Scientist: This site on CutA, a divalent-cation tolerance protein from Nitrososphaerota, mixes aromatic rings, charged side chains and exposed backbone. How does a nanobody satisfy them all?

The target sequence is MSKAKAVIVVSTFSTEESAAEIGKKLVEKGLCACVNFTKIRSIYSWKGRVEDQPEYIAFFKVAKGSAKALKEELARVHPYDVPEIVEIKMSDVSKPYLSWLVDAESAHRVAKKRDHPSKR

The starting nanobody is QVQLQESGGGSVQPGGSLTLSCAASGYTSSIKLVGWFRQAPGKENEGVAAIYSKNGYTTYADSVKGRFTISRDNAKDTVYLRMNSLKPEDTAIYYCASSEQPGHYGGRWDYWGQGTQVTVSS

Colleague: Its loops must cover the rings and replace the water around any polar groups they bury. Every structure and outcome here is a computed prediction, with no assay behind it. Numbering runs sequentially along each chain, without antibody conventions. Mutations are always in the binder, and the parent is the best design so far.

Scientist: What do N55K and G107R do together?

Colleague: In CDR2, N55 hydrogen-bonds to the target backbone at R76, V77 and H78. In CDR3, G107's backbone bonds to target Q53. The design is predicted to bind far worse, with no reliable placement. Either long, charged side chain might be hard to accommodate.

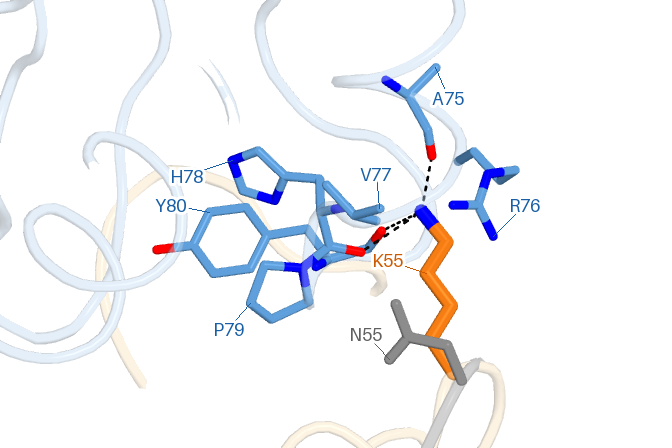
N55K beside target A75 through Y80, with the old side chain gray, the new one orange and target residues blue. These views use one predicted model apiece and draw its polar contacts as dashes; a bond that most other predictions lack is treated as absent in the text.

Scientist: And P102R, in CDR3?

Colleague: P102 rests against target W46 and V82 and makes backbone hydrogen bonds with D81 and V82. The mutation comes out ahead in the prediction and enters the parent. R102 only grazes target S14 and Y80, but binder G103 takes over the backbone bonds, E100 reaches target W46, and Q101 reaches E51. Removing proline's ring may let the loop settle differently.

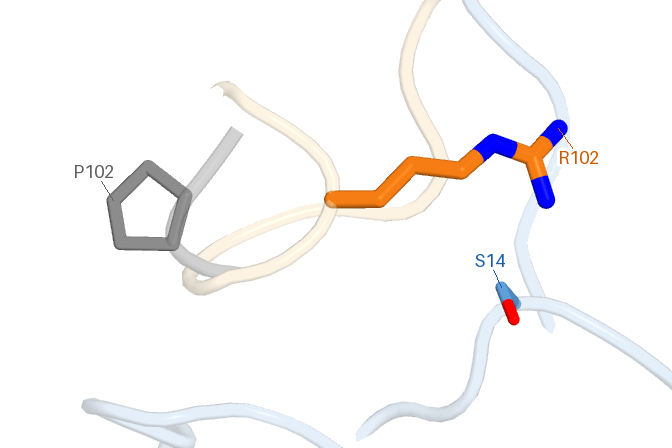
P102R near target S14, with the old binder overlaid on the new pose.

Scientist: What about G103R, next door?

Colleague: G103 makes those backbone bonds with target D81 and V82. This design is predicted to bind worse. R103 keeps the bonds, but binder K32 and K54 no longer lie against D81, and K65 loses its salt bridge to target E17. Those losses may outweigh a new bridge from R102 to target E51.

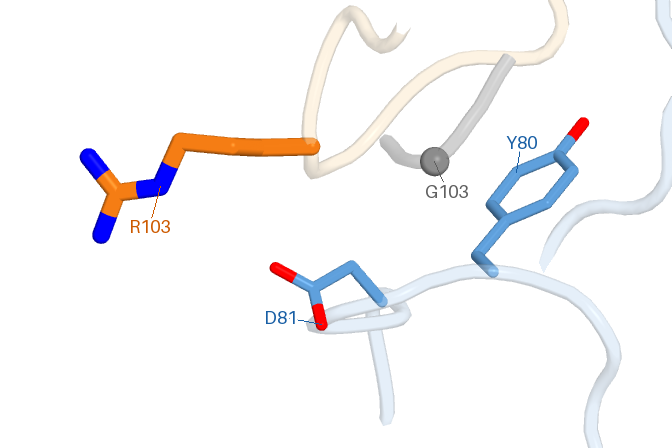
G103R beside target Y80 and D81.

Scientist: How do V34M and Y105F fare?

Colleague: V34, in CDR1, makes no lasting target contact. Y105, in CDR3, lies against target Y44, W46 and E55, and its backbone bonds to Y80. The pair comes out behind in the prediction. Neither new residue holds a contact, and binder E100 lets go of W46. The loop seems to shift, though either mutation could be responsible.

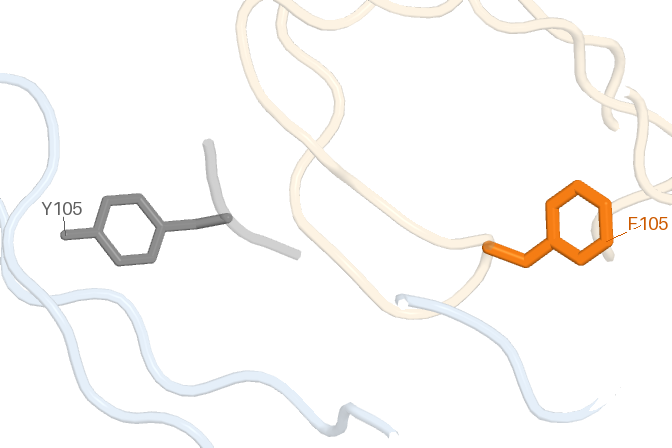
Y105F with the old binder overlaid on the new pose and no target residue near enough to draw.

Scientist: Suppose we combine Y52M and G103L?

Colleague: Y52, in CDR2, hydrogen-bonds to target S14 and touches P79, while G103 pairs with the D81 and V82 backbone. Predicted binding is much worse, and the pose is uncertain. Methionine lacks tyrosine's ring and hydroxyl, a plausible cost that cannot be separated from leucine's effect.

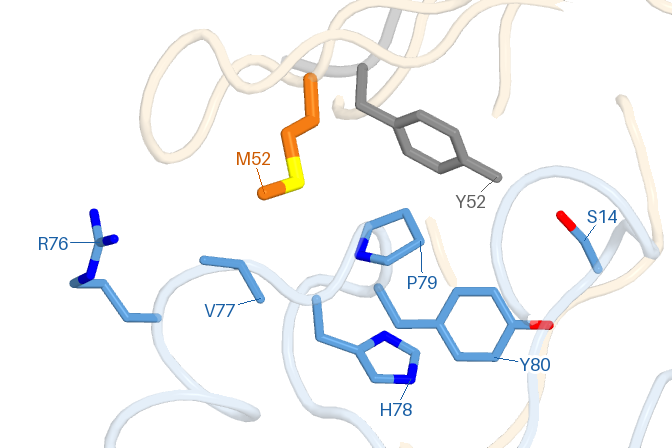
Y52M with target S14 and R76 through Y80.

Scientist: And G103P with Y105R?

Colleague: These replace the backbone-pairing glycine and the tyrosine against target Y44, W46 and E55. The design falls behind the parent in the prediction. P103 touches W46, and R105 touches Y80 and bonds through its backbone to E55 and Y80. Position 103 no longer pairs with D81 and V82, and proline's missing amide hydrogen may contribute.

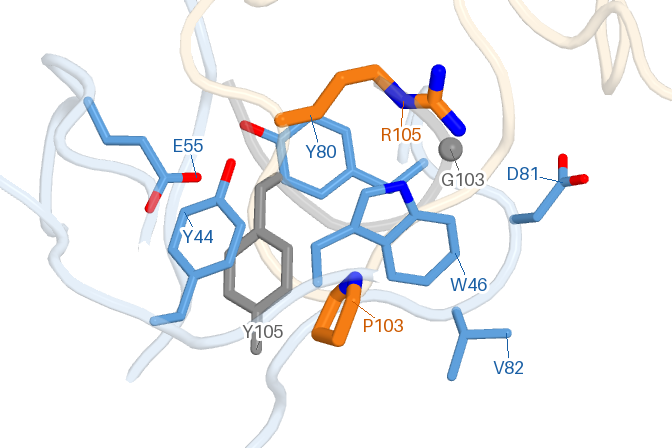
Y105R and G103P among target Y44, W46, E55, Y80, D81 and V82.

Scientist: What happens with K54A and G106N?

Colleague: K54, in CDR2, touches target D81 and bonds to the backbone of A75, H78 and Y80. G106, in CDR3, bonds through its backbone to target E55 and Y80. The design is predicted to bind far worse and has no dependable pose. Lysine's charge suits the carbonyls at a helix end, which alanine cannot serve, but G106N may also matter.

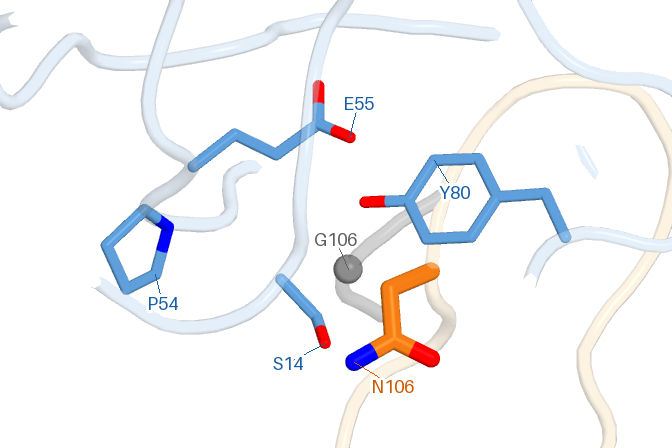
G106N near target S14, P54, E55 and Y80.

Scientist: What about G103F with Y105N?

Colleague: Again, G103 pairs with target D81 and V82, and Y105 covers Y44, W46 and E55. This combination is predicted to bind better and becomes the parent. F103 rests against V82. N105 touches target S14 and Y80, keeps the backbone bond to Y80, and bonds to P54's backbone. Binder R102 now pairs with the D81 and V82 backbone and forms a salt bridge to D81. The gain may come from a ring covering a greasy surface while a small amide fits a polar one, but neither mutation is isolated.

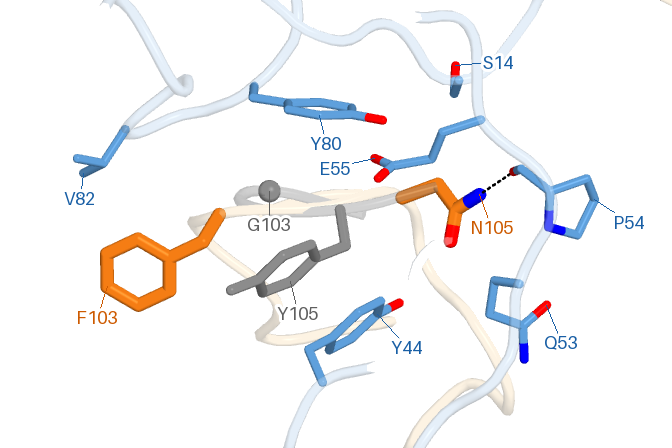
Y105N and G103F among target S14, Y44, Q53, P54, E55, Y80 and V82.

Scientist: Does swapping the CDR3 acids, E100D and D110E, matter?

Colleague: Both form salt bridges to target K47, and D110 also lies against it. The prediction comes out about level, so the parent stays. Both bridges persist, and E110 adds a hydrogen bond to target W46. K47's flexible side chain probably accommodates either acid length.

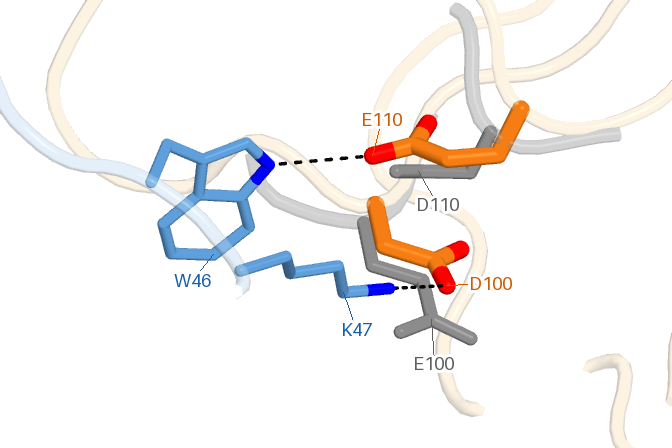
D110E and E100D beside target W46 and K47.

Scientist: How about Y57K with N105V?

Colleague: Y57, in CDR2, lies against target S18, I22 and P79 and hydrogen-bonds to E21. N105 sits by S14 and Y80 and bonds to the P54 backbone. The design comes out far behind in the prediction. K57 forms a salt bridge with E21 but loses I22, while V105 keeps only its contact with Y80. The new charge pair apparently cannot repay the lost packing and hydrogen bonds.

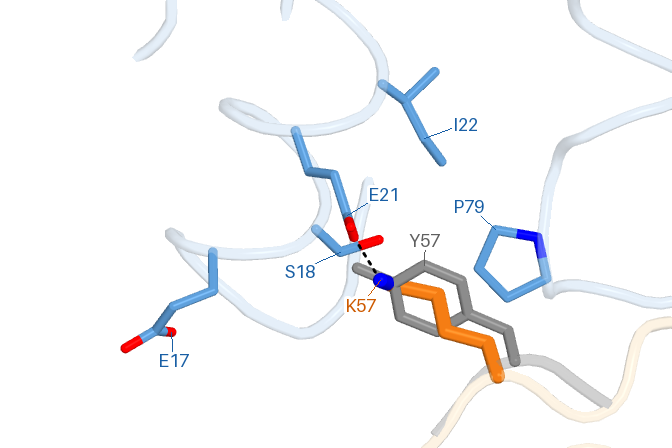
Y57K with target E17, S18, E21, I22 and P79.

Scientist: And Y57Q, G107L and Y111V together?

Colleague: Y57 spans that helix and P79. G107 brushes target Y44, E51 and Q53, and Y111, in CDR3, has no persistent target contact. The trio is predicted to bind much worse, without a trustworthy pose. Losing Y57's ring is one suspect, and crowding at 107 is another.

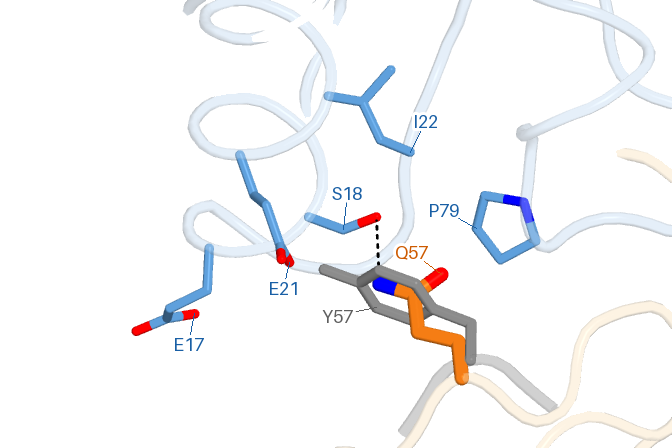
Y57Q near target E17, S18, E21, I22 and P79.

Scientist: What does N105R do alone?

Colleague: N105 touches target S14 and Y80, with hydrogen bonds to P54 and Y80. Predicted binding is about unchanged, and the parent stands. R105 keeps touching S14 and Y80 without those bonds, suggesting that asparagine is replaceable here.

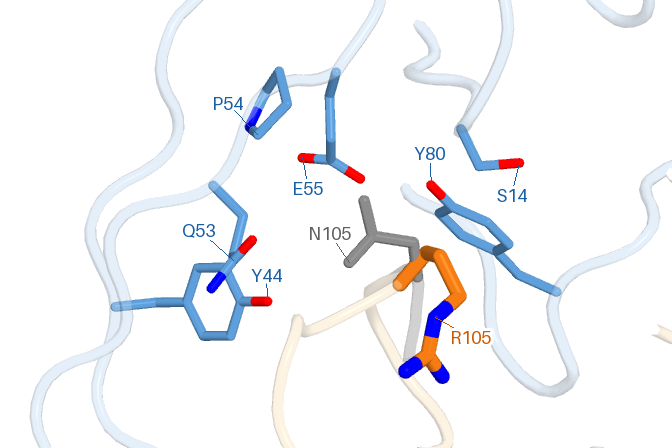
N105R among target S14, Y44, Q53, P54, E55 and Y80.

Scientist: And N55T?

Colleague: In this parent, N55 bonds to the target backbone at V77 and H78. The design is predicted to bind about as well, and the mutation is not kept. T55 leans against V77, and binder Y57 gains a bond to target S18's backbone, perhaps offsetting the lost bonds.

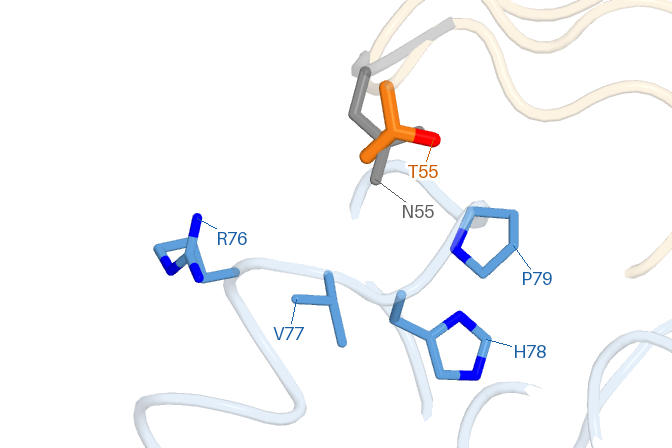
N55T beside target R76, V77, H78 and P79.

Scientist: What about Y52M, E100D and R102S?

Colleague: Y52 bonds to target S14 and touches P79 and Y80. E100 bridges to K47, and R102 grips D81 and V82. The design lands far behind in the prediction, with no clear placement. E100D is tolerated alongside D110E, so suspicion falls on losing the tyrosine, the arginine or both.

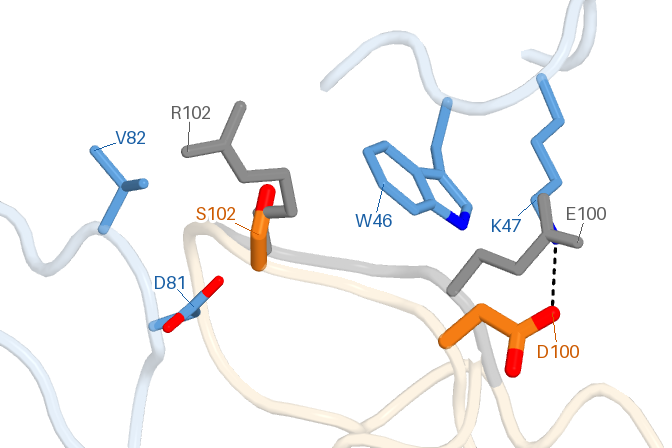
R102S and E100D with target W46, K47, D81 and V82.

Scientist: And E100D, G106P and D110E?

Colleague: The acids bridge to target K47, while G106 has no stable contact in this parent. The design is predicted to bind better and becomes the parent. The bridges remain, E110 bonds to target W46, and P106 only skims Y44 and Q53. Binder N105 gains backbone bonds to target Y44 and E55. Since the acid swaps alone are neutral, proline appears to make the difference, perhaps by holding the loop in a useful shape.

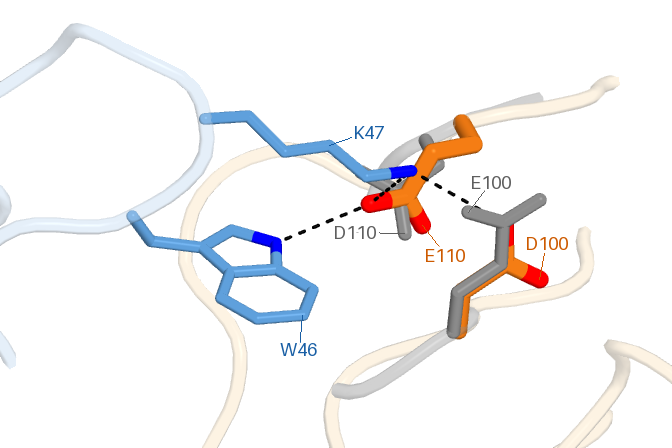
D110E and E100D next to target W46 and K47.

Scientist: Which design is best overall?

Colleague: That one, carrying E100D, P102R, G103F, Y105N, G106P and D110E. It is predicted to bind far better than the start, with a confidently modelled interface.

Its sequence is QVQLQESGGGSVQPGGSLTLSCAASGYTSSIKLVGWFRQAPGKENEGVAAIYSKNGYTTYADSVKGRFTISRDNAKDTVYLRMNSLKPEDTAIYYCASSDQRFHNPGRWEYWGQGTQVTVSS

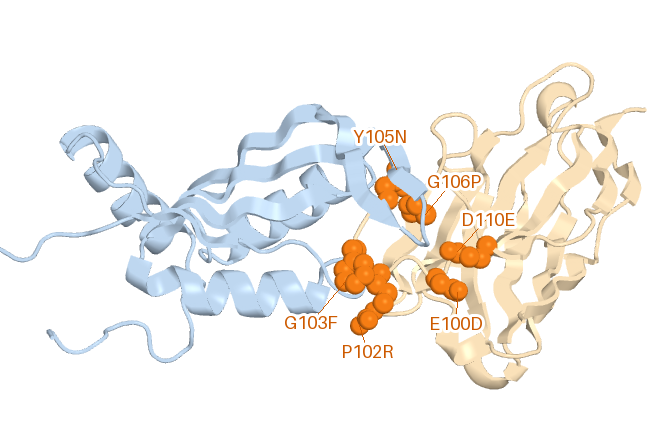
The whole final complex, with the target pale blue, the binder pale orange and side chains that differ from the start as orange spheres.

Scientist: So what does this target want?

Colleague: The predictions favor keeping binder Y52 and Y57 around target P79, with their hydroxyls serving S14 and E21, and K54 against the backbone at the helix end. Every design replacing one of these fares far worse, though always with other mutations present. Position 55 accepts asparagine or threonine.

In CDR3, they favor R102 against target D81, F103 over W46 and V82, asparagine or arginine at 105, and proline at 106. Acids at 100 and 110 pair with target K47. They disfavor arginine at 103 in the loop that still carries Y105 and, more tentatively, proline at 103, bulky side chains at 107, and trading a well-seated aromatic ring for a salt bridge.